# Shaping a minibinder against a PTS EIIA type-2 domain

The target is a PTS EIIA type-2 domain-containing protein from the Bacteroidota/Chlorobiota group. Its site combines greasy and polar side chains from loops, helices and a strand.

Target sequence: MSLLDLLSPDFIVMHPKVSSKKELFEQLLEALKPQCTSEAQFDAASEAVWARENVMSTAVGFGFALPHGKTHEVSQHMGVFGVLAEPLDYDGDNKEQVQLVFLLVGPKQESANHIKLLSQVSKLMNKEVLRQEILRASTAQEVYGLLKEQLAPSS

Starting binder, 65 residues: MSKEKIERLLMMLKKLKLLMEKVKKAAKEDGGDEEEAFFYRIVFIMLDEIVEMILEELKEIEKKQ

Predicted complex (target, then binder):
């Protein structure tokens, strides 16, 4: 499974109005909700992401965070990508400013695919030029195009 | 056979947890640049996912007993 299997403009959240991690997660999880088949599945996905984040922050530097969780209630990986208009003090301690977020939820039994997806997005976010292009983009379609071009097996 | 597999998985968990603590410390130390900190934080997340994988394997073995 590749990151391209999860991405579409519908799952790229542009410039959400947020002032905290809580507000950010609420908006990203709301964007994830159409991928859920029931409210029970959505609640389990939300709980899994929060439970993991509360153990240790997923802010990793370069303005990037990758909140993630696994649950038995989900049968396929699902994800959203967030682009913030302004840096957010992600953990509220003035240490990590975040503008790019990938939120991932997957099945408990799919750990290898979970690792693969987290690794793929991390590899992309290590690319400074790509990060700056994404931050300059105005629309979800533009961001999708940038990510798709990096992941496409066209060579 | 099942007992030997369980002991092996538990030893792997112990080693992974020790490695994760070293990686976490390295991610916070002065003298590292931003790229190095990013690398260690990503490695920590990947190690944590591997720990989860082993824990799930142990639960599946217990269920089948």
């Amino acid at each position: 499974m590749s990151l391209l299997d999860l991405l579409s403009p519908d799952f790229i959240v542009m410039h959400p109005k947020v002032s905290s991690k809580k507000e950010l997660f609420e908006q990203l999880l709301e964007a994830l909700k159409p991928q859920c088949t029931s409210e029970a599945q959505f609640d389990a996905a939300s709980e899994a992401v929060w439970a993991r984040e509360n153990v240790m922050s997923t802010a990793v530097g370069f303005g990037f965070a990758l909140p993630h969780g696994k649950t038995h209630e989900v049968s396929q990986h699902m994800g959203v990508f967030g682009v913030l208009a302004e840096p957010l003090d992600y953990d509220g301690d003035n240490k990590e400013q975040v503008q790019l977020v990938f939120l991932l939820v997957g099945p408990k039994q799919e750990s290898a695919n979970h690792i693969k997806l987290l690794s793929q997005v991390s590899k992309l976010m290590n690319k400074e030029v790509l990060r700056q292009e994404i931050l300059r983009a105005s629309t979800a379609q533009e961001v999708y195009g940038l990510l798709k071009e990096q992941l496409a097996p066209s060579s | 056979m099942s007992k030997e597999k369980i002991e092996r998985l538990l030893m792997m968990l112990k080693k992974l947890k020790l490695l994760m603590e070293k990686v976490k410390k390295a991610a916070k130390e002065d003298g590292g640049d931003e790229e190095e900190a990013f690398f260690y934080r990503i490695v920590f997340i990947m190690l944590d996912e591997i720990v989860e994988m082993i824990l799930e394997e142990l639960k599946e073995i217990e269920k089948k007993q």

Every structure and binding change here is a model's prediction, never a measurement. The binder meets the site with its second helix, where all swaps fall unless noted. Each design is made from, and compared with, the best so far, called the incumbent.

## The middle of the binding helix

Would a design with Phe38Met and Asp48Pro be a stronger or a weaker candidate? Far weaker, the model predicts, and it cannot place the binder reliably. The original Phe38 nestles among the target's Val60, Gly61, Phe62, Phe64, Met125 and Asn126, while Asp48 forms a salt bridge with the target's Arg52. Methionine gives up the broad ring, and proline removes the charge and tends to disrupt helices. Either could be responsible.

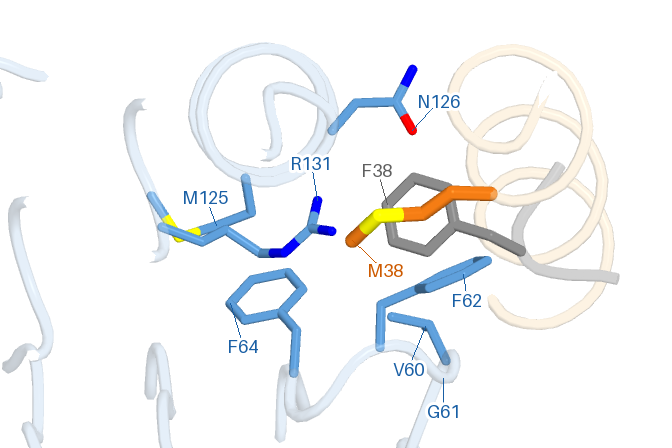
Phe38Met near the target's Val60, Phe62, Phe64 and Met125, with the old side chain gray, the new one orange and target residues blue. Each close-up shows one of several predicted models, with close polar atoms joined by dashes; some don't hold up in repeat predictions, and the text doesn't count them.

Does a design with Ile42Val and Met53Ala hold the target more tightly? The prediction says yes. Val42 keeps isoleucine's contacts with the target's Val60 and Ser122, while Ala53 only grazes the target's Ser111, which methionine lay against. Elsewhere, the binder's Ile45 gains the target's Thr58, and the binder's Met46 gains the target's Ser119. Less bulk may let the helix settle closer. Both swaps carry forward in the new incumbent.

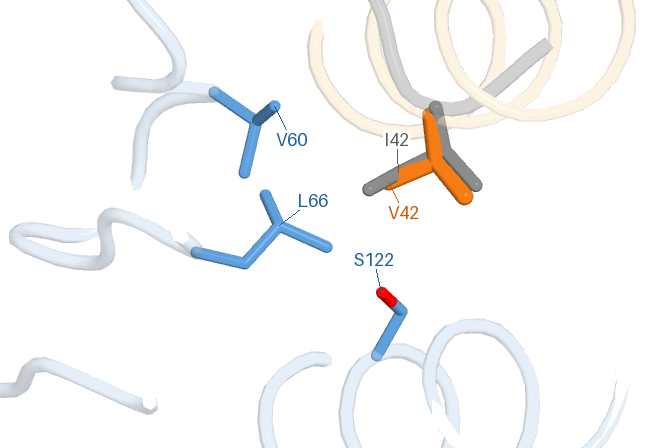
Ile42Val beside the target's Val60, Leu66 and Ser122.

## The ends of the interface and its greasy centre

Does predicted binding go up, go down or stay flat after Glu34Tyr and Glu56Leu? Down, a long way. In the incumbent, Glu34 rests on the target's Phe62, and Glu56 hydrogen-bonds to the target's His72 and leans on its Lys108. Tyrosine hardly reaches Phe62, and leucine loses the hydrogen bond and merely brushes the target's Lys108 and Ser111. The binder's Phe38 also loses the target's Phe64. Both ends seem less well anchored.

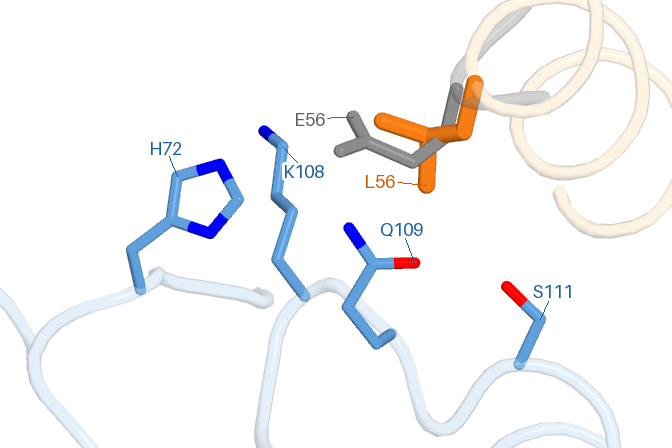
Glu56Leu with the target's His72, Lys108, Gln109 and Ser111.

Is binding tighter or looser after Val42Ile and Ile45Leu? Much looser, by prediction. Restored Ile42 touches the same target residues as valine. Leu45 keeps the target's Leu66 but trades its Thr58 for Val60. Leucine branches farther from the backbone than isoleucine, so shape may matter as much as greasiness here, though the extra bulk at 42 could also contribute.

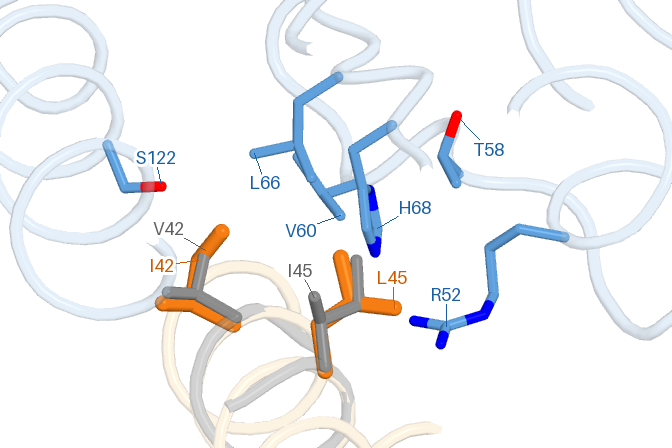
Ile45Leu and Val42Ile among the target's Thr58, Val60, Leu66 and Ser122.

## The charged contacts and the rim

Do Arg41Tyr and Glu49Leu favour or disfavour binding? They are predicted to disfavour it strongly, leaving no dependable docking arrangement. The incumbent's Arg41 lies on the target's Val60 and pairs with its Glu96. The binder's Glu49 hydrogen-bonds to the target's His68, forms a salt bridge with its Lys70, and lies along its His114, Ile115 and Leu118. Neither replacement is charged, so neither salt bridge can survive.

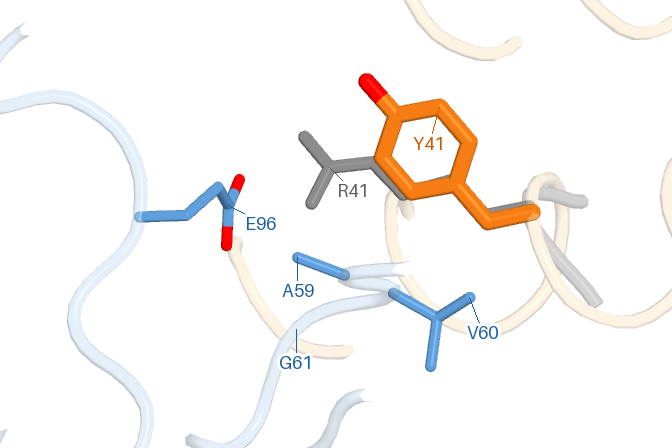
Arg41Tyr, laid onto the earlier design's pose, near the target's Val60, Gly61 and Glu96.

Up, down or flat: how do Glu49Gly and Glu56Gln affect computed binding? Sharply down, again without a trustworthy bound structure. Glycine removes the whole side chain that reached the target's His68 and Lys70, and it favours helices poorly. Glutamine at 56 loses a charge but could still hydrogen-bond. Position 49 is the likelier cause, although this design cannot separate the two.

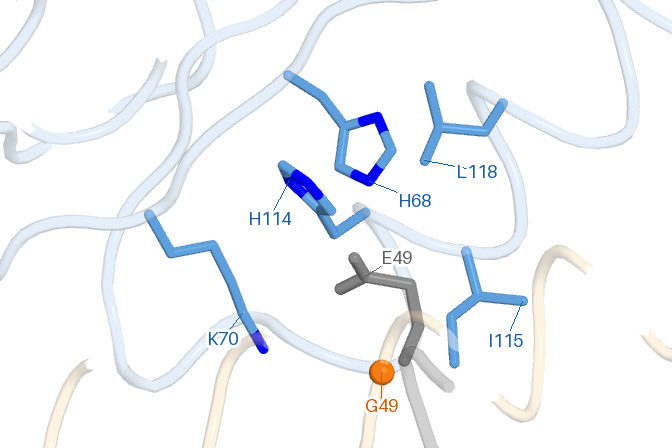
Glu49Gly with the target's His68, Lys70, His114, Ile115 and Leu118.

Would Glu34Leu, Glu56Val and Glu60His make a stronger or a weaker candidate? A much weaker one, it seems, since the model finds no convincing placement. The swaps remove acids beside the target's Phe62, its His72 and Lys108, and its Gln109, which the binder's Glu60 only skims. Valine cannot replace the hydrogen bond to His72, but the blame remains shared.

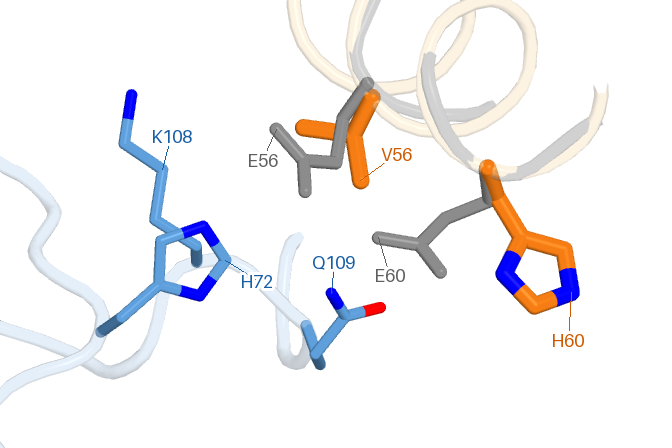
Glu56Val and Glu60His, laid onto the earlier design's pose, near the target's His72, Lys108 and Gln109.

Does the binder grip more tightly with Lys24Tyr, in its first helix, plus Glu34Gln and Glu52Ser? Seemingly not; its predicted grip loosens. Position 24 trades a faint touch on the target's Met56 for one on its Glu96, and Gln34 stays on the target's Phe62. Ser52 gives up a salt bridge to the target's Lys108 and scarcely reaches its Lys70.

Meanwhile, the target's Glu96 switches partners from the binder's Arg41 to the binder's Lys28. The binder's Glu35 and Arg41 pick up the target's Phe62 and Met56, respectively, but these gains apparently do not offset the losses.

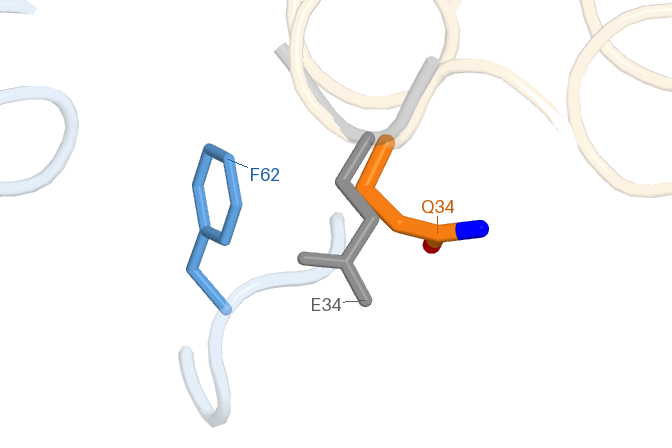
Glu34Gln beside the target's Phe62.

Is predicted binding up, down or flat after Val42Ala, Glu49Lys and Glu60Asp? Far down, with no settled position on the target. Lysine at 49 would put a positive charge where glutamate paired with the target's Lys70, making repulsion a plausible cause. Alanine also offers less surface to the target's Val60 and Ser122, while aspartate shortens a side chain that was hardly in contact.

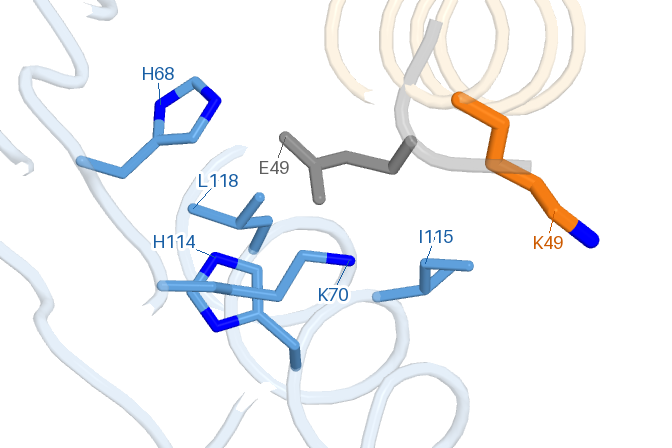
Glu49Lys with the target's His68, Lys70, His114, Ile115 and Leu118.

## Along the length of the helix

Tighter or looser after Ile45Thr and Glu56Phe? Far looser, according to the model. Threonine branches like isoleucine but is smaller and polar; it keeps the target's Leu66 and loses its Thr58. Phe56 exchanges glutamate's hydrogen bond for ring contacts with the target's His72, Lys108 and Gln109. The thinner packing at 45 may be costly, but this pair alone cannot show that.

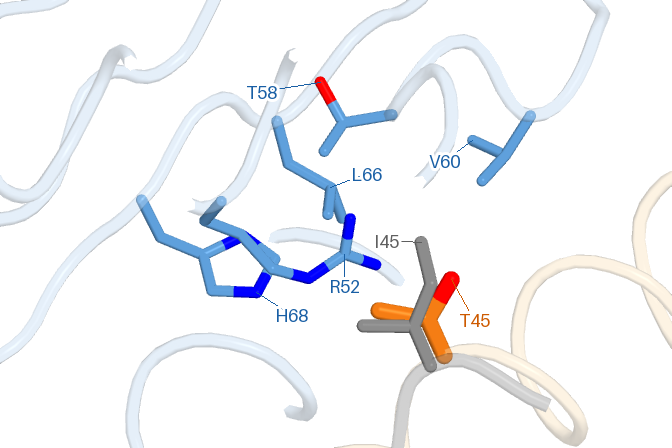
Ile45Thr among the target's Arg52, Thr58, Val60, Leu66 and His68.

Do Phe38Tyr, Glu49Asp and Glu56Tyr favour binding or work against it? They work heavily against it in the prediction. Tyr38 adds a hydrogen bond to the backbone of the target's Ser122 but loses its Met125. Tyr56 lies against the target's His72, Lys108 and Gln109. Asp49 keeps the target's His68 and Ile115 but loses the Lys70 salt bridge, along with His114 and Leu118. A negative charge on a shorter side chain may not reach far enough.

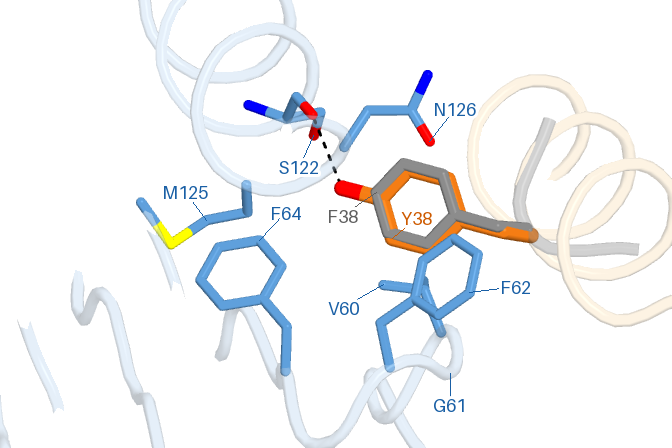
Phe38Tyr with the target's Val60, Phe62, Phe64, Ser122, Met125 and Asn126.

Which way does computed binding move with Glu34Lys, Met46Leu and Glu56Phe? Up. Lys34 still rests on the target's Phe62, and Leu46 keeps methionine's contacts with the target's Leu118 and Ser119. Phe56 again gives up the hydrogen bond and spreads across the target's His72, Lys108 and Gln109.

No single swap can claim the gain, but all three carry forward in the new incumbent. Since Phe56 is acceptable here, Ile45Thr becomes the likelier cause of the earlier drop.

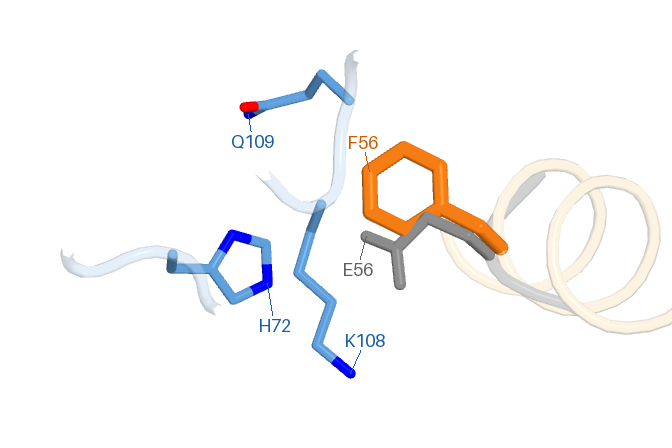
Glu56Phe beside the target's His72, Lys108 and Gln109.

Would Arg41Lys and Asp48His give a stronger or a weaker candidate? Neither; it is predicted to be about equivalent, so the incumbent stays. Lysine preserves both the contact with the target's Val60 and the salt bridge to its Glu96. His48 lies against the target's Arg52 and Met56 without aspartate's salt bridge. The binder's Glu49 now pairs with Arg52, perhaps compensating, while slipping off the target's His114 and Leu118.

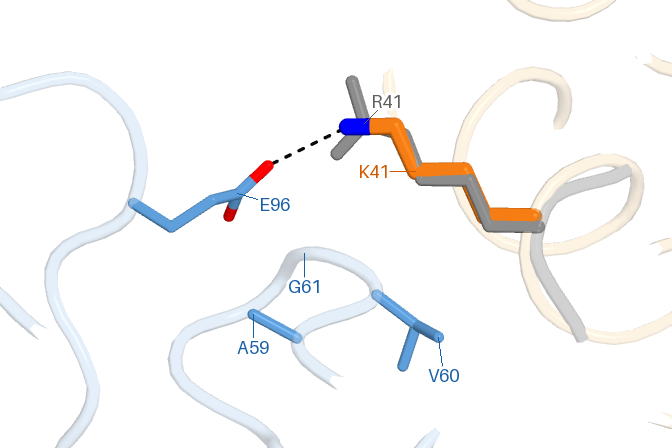
Arg41Lys near the target's Val60, Gly61 and Glu96.

## In and around the pocket at the target's Phe62

Does the binder hold on more tightly with Phe39His, Ile54Ala and Lys63Ala? Seemingly not; its modelled grip loosens greatly. None of the original residues touches the target consistently, and of the replacements only His39 grazes it, at Asn126. The binder's Phe56 loses the target's Gln109, and the binder's Glu49 sits closer against the target's His68. These contacts do little to explain the drop. Phe39 and Ile54 may support the binder's own fold.

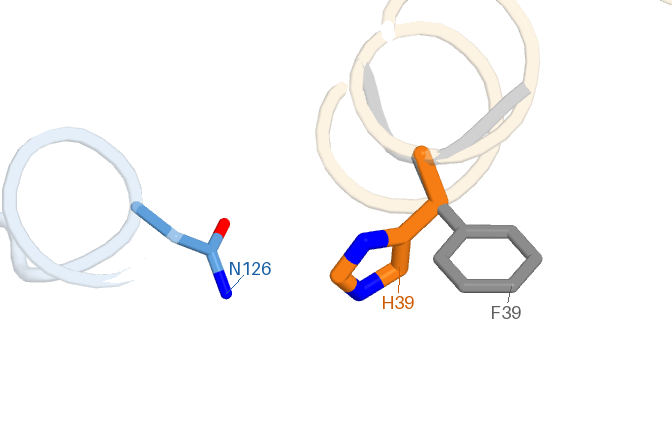
Phe39His near the target's Asn126.

Up, down or flat for predicted binding after Phe38Tyr and Ala53Met? Flat, and the incumbent remains. This time Tyr38 keeps all of phenylalanine's neighbours while hydrogen-bonding to the backbone of the target's Ser122. Met53 regains the target's Ser111. Tyrosine thus seems tolerated, which shifts suspicion for the earlier tyrosine design toward Glu49Asp or Glu56Tyr.

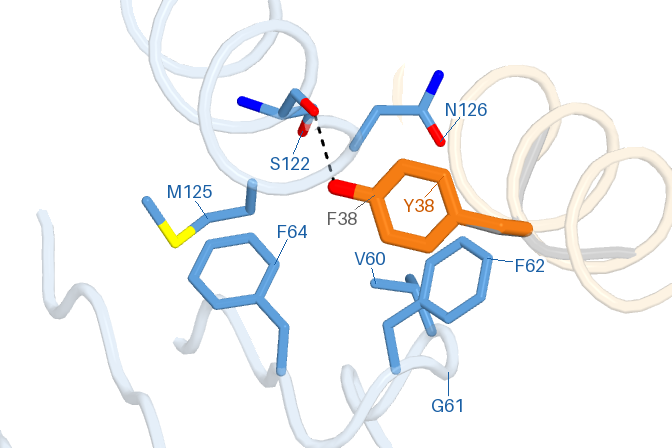
Phe38Tyr among the target's Val60, Phe62, Phe64, Ser122, Met125 and Asn126.

Is binding tighter or looser after Phe38Arg and Phe56Trp? Much looser, the model predicts, and the binder shifts position. Arg38 keeps the target's Val60 and Gly61 and pairs with its Glu96, but abandons its Phe62, Phe64, Ser122, Met125 and Asn126. Trp56 retains only the target's Gln109.

The binder's Lys24, Ala27 and Arg41 move onto the target's Met56, while the binder's Lys34, Arg41 and Val42 lose the target's Phe62, Val60 and Ser122, respectively. A new salt bridge appears to be poor compensation for vacating a largely greasy pocket.

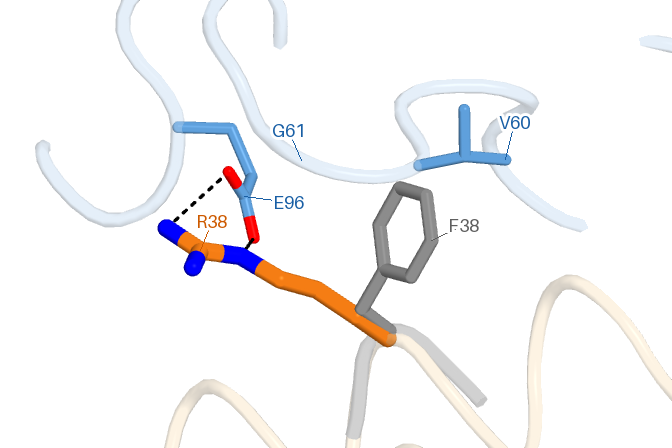
Phe38Arg, with the old binder laid onto the new pose, near the target's Val60, Gly61 and Glu96.

## The whole interface

The best design carries Glu34Lys, Ile42Val, Met46Leu, Met53Ala and Glu56Phe. It is predicted to bind far better than the starting design, with a confidently modelled interface.

Final sequence: MSKEKIERLLMMLKKLKLLMEKVKKAAKEDGGDKEEAFFYRVVFILLDEIVEAILFELKEIEKKQ

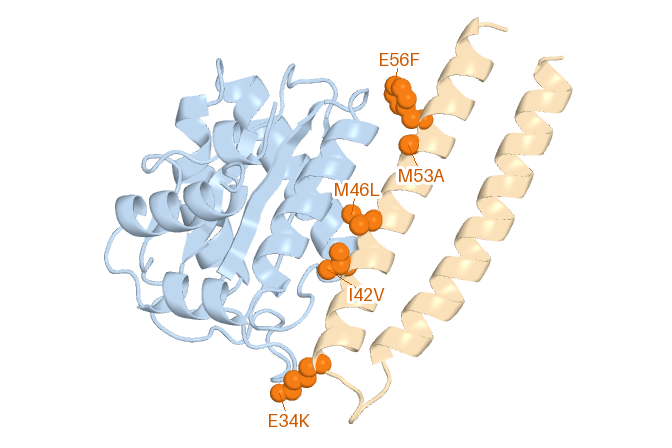
The final complex, with the target pale blue, the binder pale orange and side chains that differ from the start as orange spheres.

So what does this target want? With swaps always made in groups, the lessons are inferences. The predictions favour phenylalanine or tyrosine at binder position 38, filling the pocket between the target's Val60 to Phe64 loop and its Ser122 to Asn126 stretch of helix. They favour closely fitted greasy residues alongside: Val42 against the target's Val60 and Ser122, Ile45 against its Thr58 and Leu66, and Leu46 against its Leu118 and Ser119. The binder's Phe44 rests on the target's Met56 but was never varied.

Among the charges, the predictions favour glutamate at 49, reaching the target's His68 and Lys70, and arginine or lysine at 41, facing its Glu96. Positions 48 and 53 seem more forgiving. At the ends, the best design sets Lys34 on the target's Phe62 and Phe56 across its His72, Lys108 and Gln109.

The predictions argue against losing the ring at 38, replacing Glu49 or reshaping Ile45, since every design that does so fares far worse. They also suggest avoiding proline within the helix and taking care with greasy residues away from the interface, which may hold the binder in shape.